# Side-chain replacements in a minibinder against ribosome-binding factor A

The target was ribosome-binding factor A from Mycoplasmatota, a protein that assists maturation of the small ribosomal subunit. The site spanned its first helix, an exposed strand and neighboring loops, and its C-terminal region.

Target sequence: MSKIKTLRLEATIHKLLSQAISTEINNSLIKTSVITAIKLSDDKSVAKIYIDCLIPNNIAKTLQAYKDATGVFRHVLSKHLTIRRIPQLVFYYDDSISKGAKIDQILAEIKQEKKENHE

Starting binder: MSEVEREIREVRRELRELARELKRLGSPKGTEYIHIMLLKPFRAVYEEYGKNDEENKEKVIQGFIETNKEIVRLQ

In silico complex, binder last:
């Protein structure tokens, strides 16, 4: 029950931040990155935001750019979320894409979804 | 059209089709999946064409940014 609400909130935050990167951010380091996952802490006080970037050597600078842009991201969340307090945003590198296992898992999940819908 | 531009166009077309498919399926993780799936093909194009050529690097960067914008719009 609360796990489903948490997953929905994480997906909403992911969508809002990705939209903000597309429309409100001018920093090229951020615009050449992707958010791969969002994990809320149990008390919802912290949102862990996992990222990777197009040019791997840029990851350290990219993480700093996200930290510097935190105010913009929190403002976007405050405008669109109905939660009492916006979580603190903490940014992490997600190395699972460079290891390849995540892509294979996603492809398998997409195939299963297509079989269930037969579309 | 240069080779890198042709590759970017093909990657963009494939990702657009995937984004539409994930939307049609109603995938609860569709946005997460498409952003993860965006990175690998563009990284491959960067490694092949953009790593040692500043003009190609800029084309890959702009192609990534424009594709991500389009993908976000489709979701």

The 75-residue binder approached mainly through its second and third helices. All structures and binding effects came from evaluating computed models, and none was measured. Each mutant was compared with its parent, the best design up to that point.

## L25R and Y33S

The model predicted that L25R with Y33S left binding about the same, so the parent stayed. Binder Leu25 had rested against target Lys114 and Asn117, while Tyr33 had covered Ile106, Glu109 and Ile110 and hydrogen-bonded to Glu109. Neither replacement held a steady contact. Those interactions may have been dispensable, or offset by a new salt bridge from binder Lys40 to target Asp104.

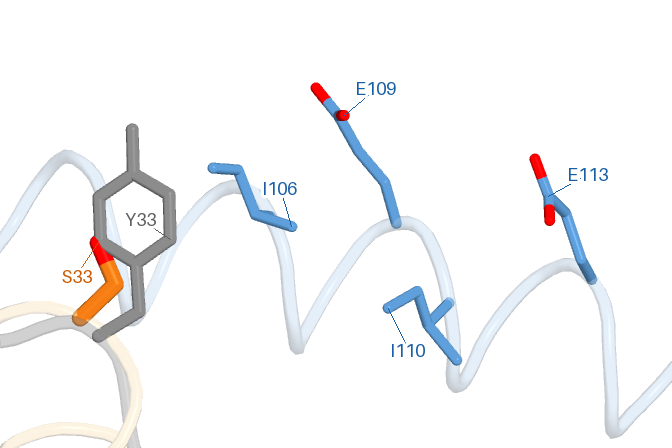
Y33S near target Ile106, Glu109, Ile110 and Glu113, with the old side chain gray, the new one orange and target residues blue. Each close-up shows one of several predicted models, with close polar atoms joined by dashes; the text follows the consensus of the predictions, so the two can differ.

## L22K and F64L

Scoring L22K with F64L suggested far poorer binding. Lysine gave up binder Leu22's hydrophobic contact with target Ile110, and hydrogen bonds to target Glu109 and Glu113 disappeared. Binder Leu64 still met target Thr32 and Leu54, though perhaps less fully than the broader phenylalanine.

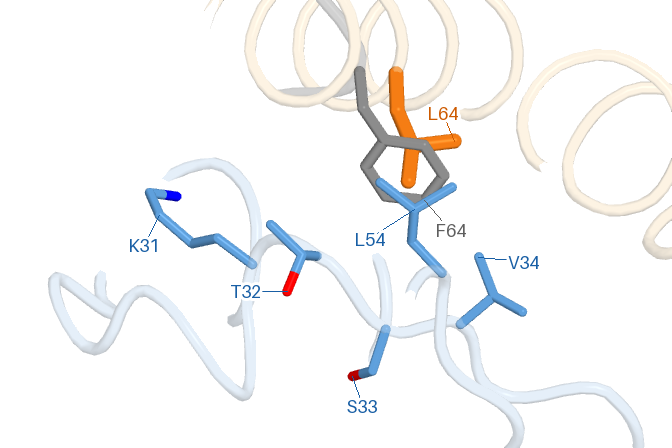
F64L beside target Thr32, Val34 and Leu54.

## I36E and F64L

I36E with F64L was probably a much worse binder, and no reliable pose emerged. Binder Ile36 had lain among target Thr36, Ile97, Lys102 and Ile106, largely nonpolar surroundings for a carboxylate. F64L was shared with the previous mutant, however, and could have contributed to both losses.

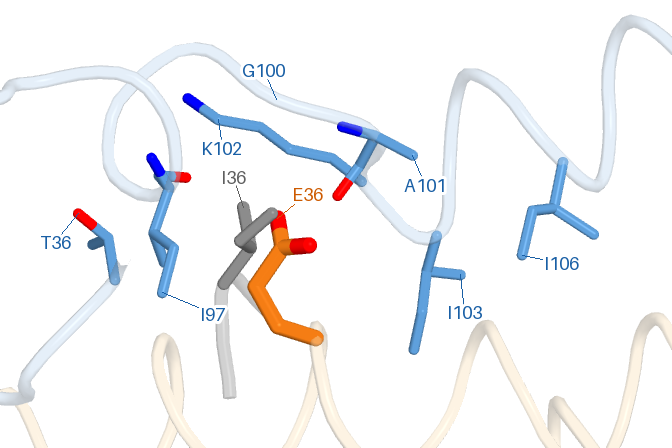
I36E among target Thr36, Ile97, Lys102 and Ile106.

## E21R and I61P

E21R with I61P was predicted to bind far more loosely than the parent. The binder adopted a different pose, in which Arg21 hydrogen-bonded to the backbone of target Lys31 and Ser33; Glu21 had only grazed target Lys114. Proline lost binder Ile61's contacts with target Thr32 and Ile55 and may have distorted the third helix.

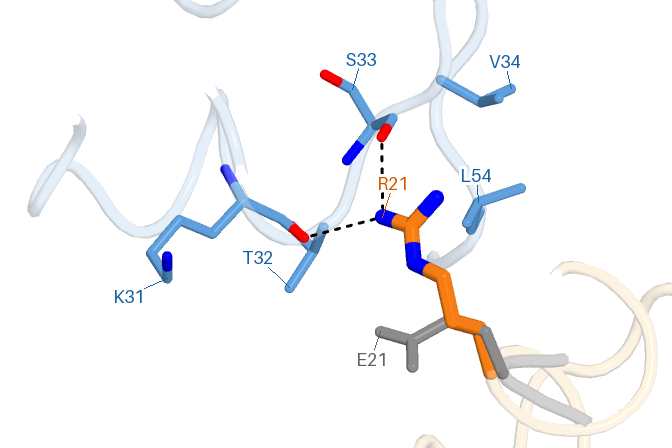
E21R near target Lys31 and Ser33, with the old binder laid onto the new pose.

## I36V and L38D

With I36V and L38D, computed binding worsened greatly, and the binder could not be placed with confidence. Valine shortened the side chain that had reached target Ile97 and Ile106. Binder Leu38 had scarcely met target Val34, so aspartate there may have harmed the binder's own helix packing instead.

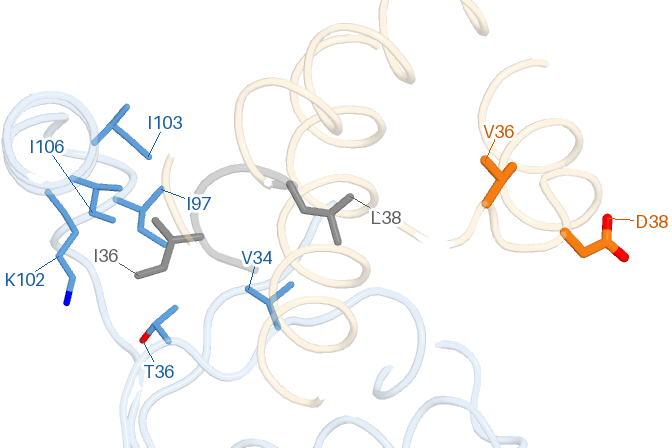
I36V and L38D laid onto the earlier pose, near target Val34, Thr36, Ile97 and Ile106.

## L25E and N68Y

The model indicated that L25E with N68Y greatly weakened the interface. The pose shifted: binder Tyr68 lay against target Leu107, whereas Asn68 had brushed Lys31 and Ser33. Binder Glu25 kept none of leucine's contacts, and Leu22 left target Ile110. Either replacement could have driven the shift.

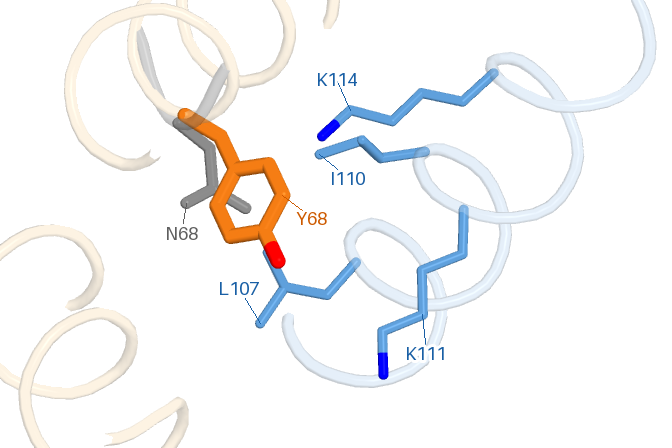
N68Y near target Leu107 and Ile110, with the old binder laid onto the new pose.

## M37Q and N68F

Scoring suggested better binding for M37Q with N68F, and this mutant became the parent. Where asparagine had hardly reached the target, binder Phe68 settled against target Ser18, Ile21, Ser22 and Val34. Binder Gln37 kept target Ile103 but gave up methionine's contacts with Ile106 and Leu107. Covering the patch between helix and strand with a nonpolar ring was a plausible source of the gain, although neither replacement was tested alone.

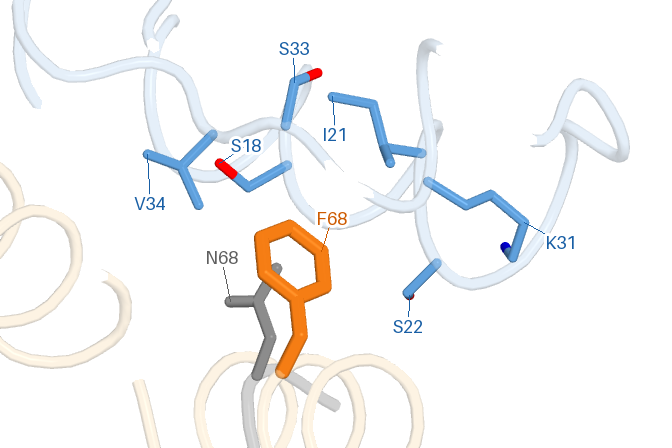
N68F against target Ser18, Ile21, Ser22 and Val34.

## K29Q and K69Y

K29Q with K69Y probably made a far weaker binder, with no dependable pose. Binder Lys29 had lain against target Ile110 and formed a salt bridge to Glu109, which neutral glutamine could not reproduce. Binder Lys69 had only skimmed target Ser22, and a bulky ring may have fitted poorly there.

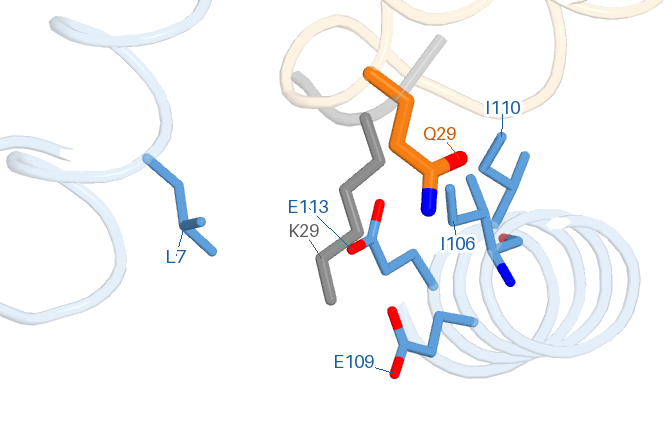
K29Q laid onto the earlier pose, near target Glu109, Ile110 and Glu113.

## T31S and I61Q

T31S with I61Q was predicted to bind more tightly and was carried forward as the parent. Binder Ser31 kept threonine's contacts with target His14 and Lys15 and added a hydrogen bond to His14. Binder Gln61 reached target Ile55 as well as Thr32, where the parent's isoleucine had met only Thr32.

Binder Glu32 also gained contacts with target His14 and Thr36, while binder Lys29 left target Glu109 and ended up near the like-charged Lys39. The benefit may have come from this broader reseating as much as from either side chain.

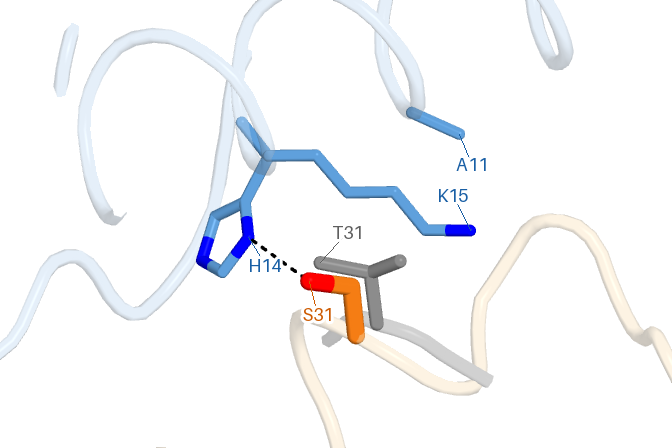
T31S beside target Ala11, His14 and Lys15.

## E32Q and Q61E

E32Q with Q61E worsened predicted binding. Binder Glu32 had lain against target His14, Thr36 and Ala37 and hydrogen-bonded to the backbone of Ile38. Glutamine instead bonded to the Thr36 backbone and touched Ile106, and binder Ser31 lost its packing against target His14. Binder Glu61 retained both of glutamine's contacts, which pointed tentatively to position 32.

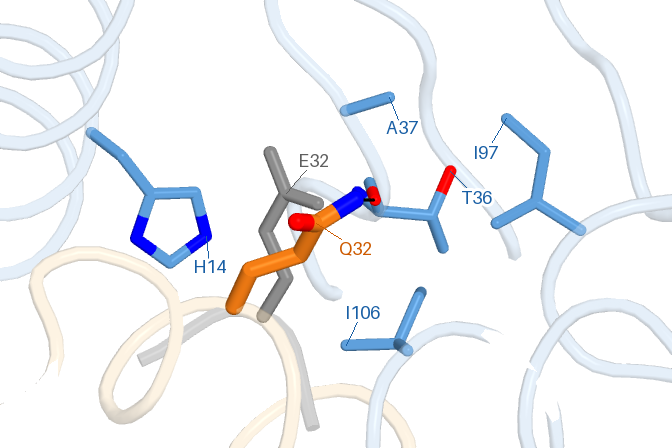
E32Q near target His14, Thr36, Ala37 and Ile106, with the old binder laid onto the new pose.

## S31H and F68R

According to the model, S31H with F68R weakened the interface. Binder His31 still touched target His14 and Lys15 but lacked serine's hydrogen bond. Binder Arg68 kept target Ile21 and bonded to the Ser33 backbone, yet lost Ser18, Ser22 and Val34. A flexible, charged side chain was probably a poor substitute for the ring on this patch.

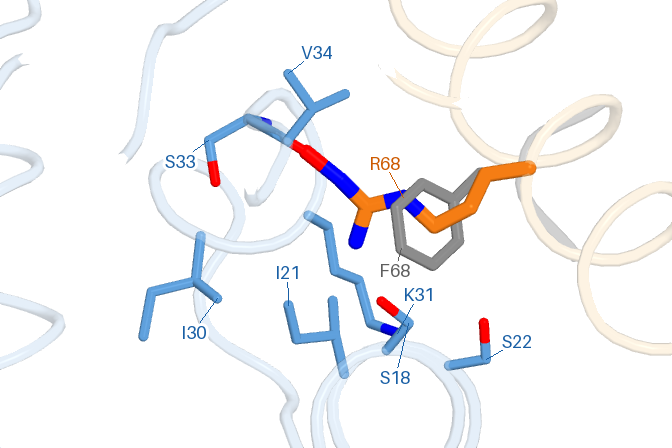
F68R near target Ser18, Ile21, Ser22, Ser33 and Val34.

## H35E and Y46F

Scoring H35E with Y46F pointed to much poorer binding, without a trustworthy pose. Binder His35 had lain across target His14 and Val34, so glutamate traded a ring for a charge beside a hydrophobic residue. Binder Tyr46, which had rested on target Ile55, lost only its hydroxyl. H35E was the more drastic change, but their effects could not be separated.

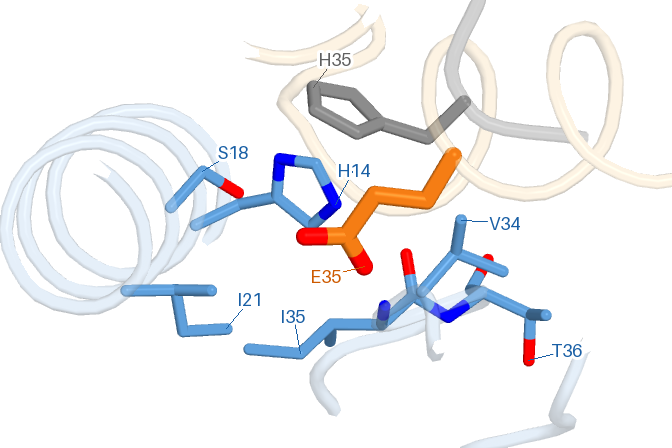
H35E laid onto the earlier pose, near target His14 and Val34.

## S31Q and R43N

S31Q with R43N was probably a far worse binder, and its placement was uncertain. Binder Arg43 had formed a salt bridge with target Asp52, bonded to the Cys53 backbone and touched Pro56. Asparagine had neither the charge nor the reach for that arrangement. Glutamine at binder position 31 may also have crowded target His14.

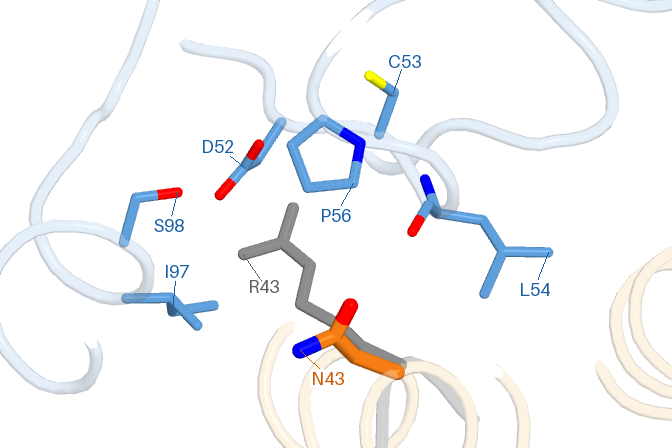
R43N laid onto the earlier pose, near target Asp52, Cys53 and Pro56.

## E32M and Q61N

E32M with Q61N was expected to bind more loosely than the parent. Binder Met32 touched target His14 and Ala37 but lost Thr36 and the hydrogen bond to the Ile38 backbone, suggesting that bulk could not stand in for the carboxylate. The shorter binder Asn61 kept target Thr32 but no longer reached Ile55.

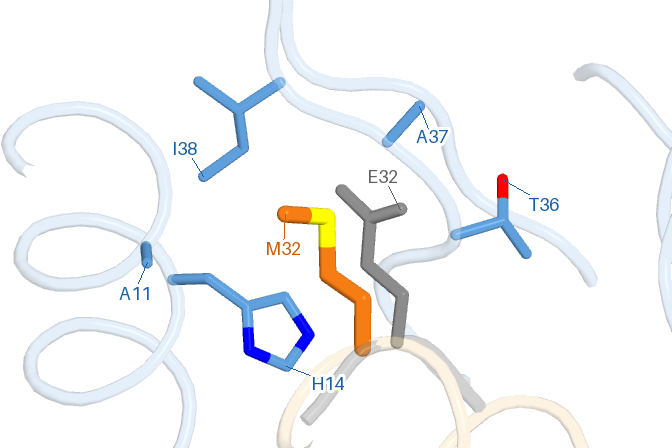
E32M near target His14, Ala37 and Ile38, with the old binder laid onto the new pose.

## S31A and E32N

For S31A with E32N, predicted binding fell sharply. Binder Ala31 still touched target His14 but lost the hydrogen bond and the Lys15 contact. Binder Asn32, apparently too short, only brushed target His14, Thr36 and Ala37 and made no bond to Ile38. Two adjacent polar anchors had gone together.

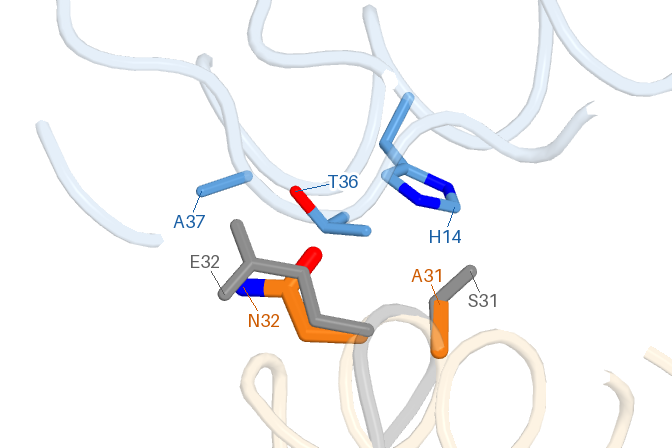
S31A and E32N near target His14, Thr36 and Ala37, with the old binder laid onto the new pose.

## K57L and Q61E

In the model, K57L with Q61E left binding essentially unchanged, and the parent was retained. Binder Leu57 only grazed target Ile55, against which lysine had rested, and binder Glu61 kept just target Thr32. These contacts with Ile55 therefore seemed to matter little. The tolerance of Q61E here also supported E32Q as the cause of the earlier loss.

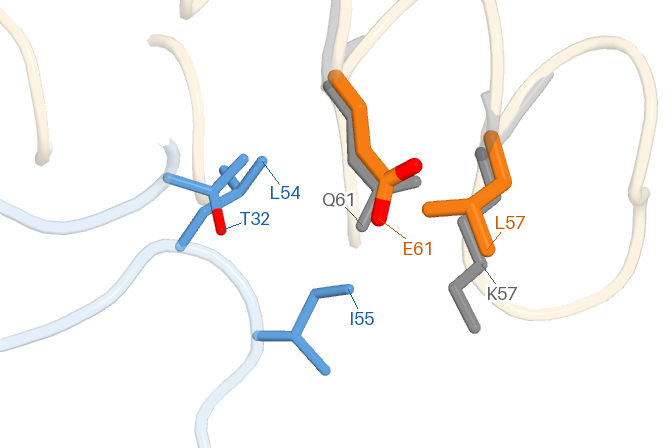
K57L and Q61E near target Thr32, Leu54 and Ile55.

## K29R and F42G

Scoring K29R with F42G suggested far poorer binding, and no convincing pose was found. Arginine preserved the positive charge that binder Lys29 had held near target Lys39. Binder Phe42 had made only marginal contact with target Leu54, so the interface offered little explanation. Glycine may have destabilized the second helix and its packing within the binder.

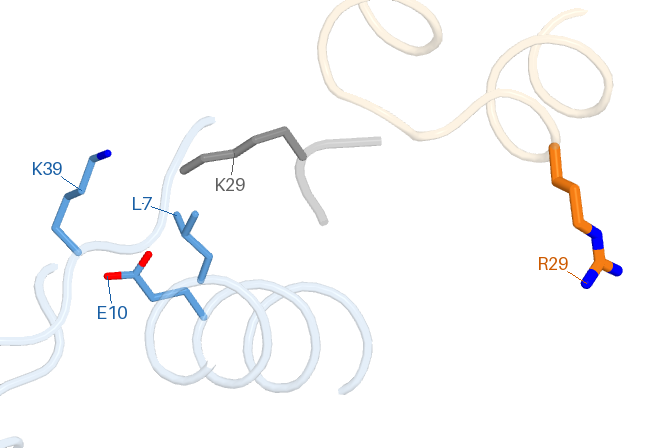
K29R laid onto the earlier pose, near target Leu7, Glu10 and Lys39.

## The final design

The best design carried T31S, M37Q, I61Q and N68F. It was predicted to bind far better than the starting binder, with a confidently modelled interface.

Final binder: MSEVEREIREVRRELRELARELKRLGSPKGSEYIHIQLLKPFRAVYEEYGKNDEENKEKVQQGFIETFKEIVRLQ

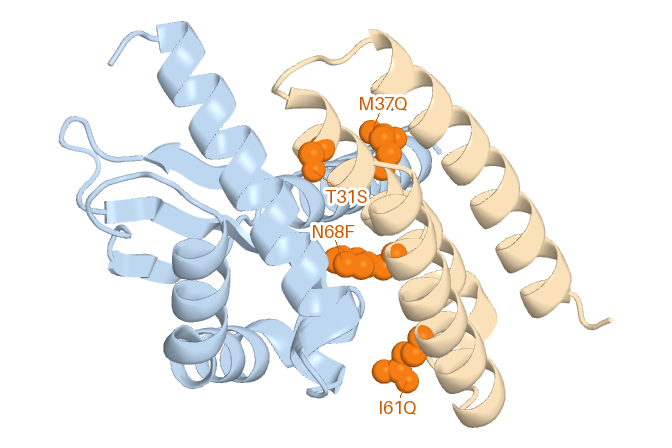
The final complex, with the target pale blue, the binder pale orange and side chains that differ from the start as orange spheres.

## What this target wants from a binder

The predictions favored nonpolar coverage of the target's first helix, exposed strand and nearby loop. Binder Phe68 covered target Ser18, Ile21, Ser22 and Val34, while binder Leu39 and Phe64 both met target Val34 and Leu54. Binder His35 spanned target His14 and Val34, and binder Ile36 rested on target Thr36.

Around this core, they favored closely fitted polar groups on the binder: a small hydroxyl at 31 for target His14, a glutamate at 32 for the target Ile38 backbone, and an arginine at 43 for target Asp52 and the Cys53 backbone. Binder position 61 accepted glutamine or glutamate, and the final design had no steady contact with the target beyond Ile97.

Because replacements came in pairs, these assignments remain inferences. With that caveat, the predictions argued against new charges at binder positions 35, 36, 38 and 68, shorter side chains at 32, 43 and 64, and proline or glycine within the binding helices.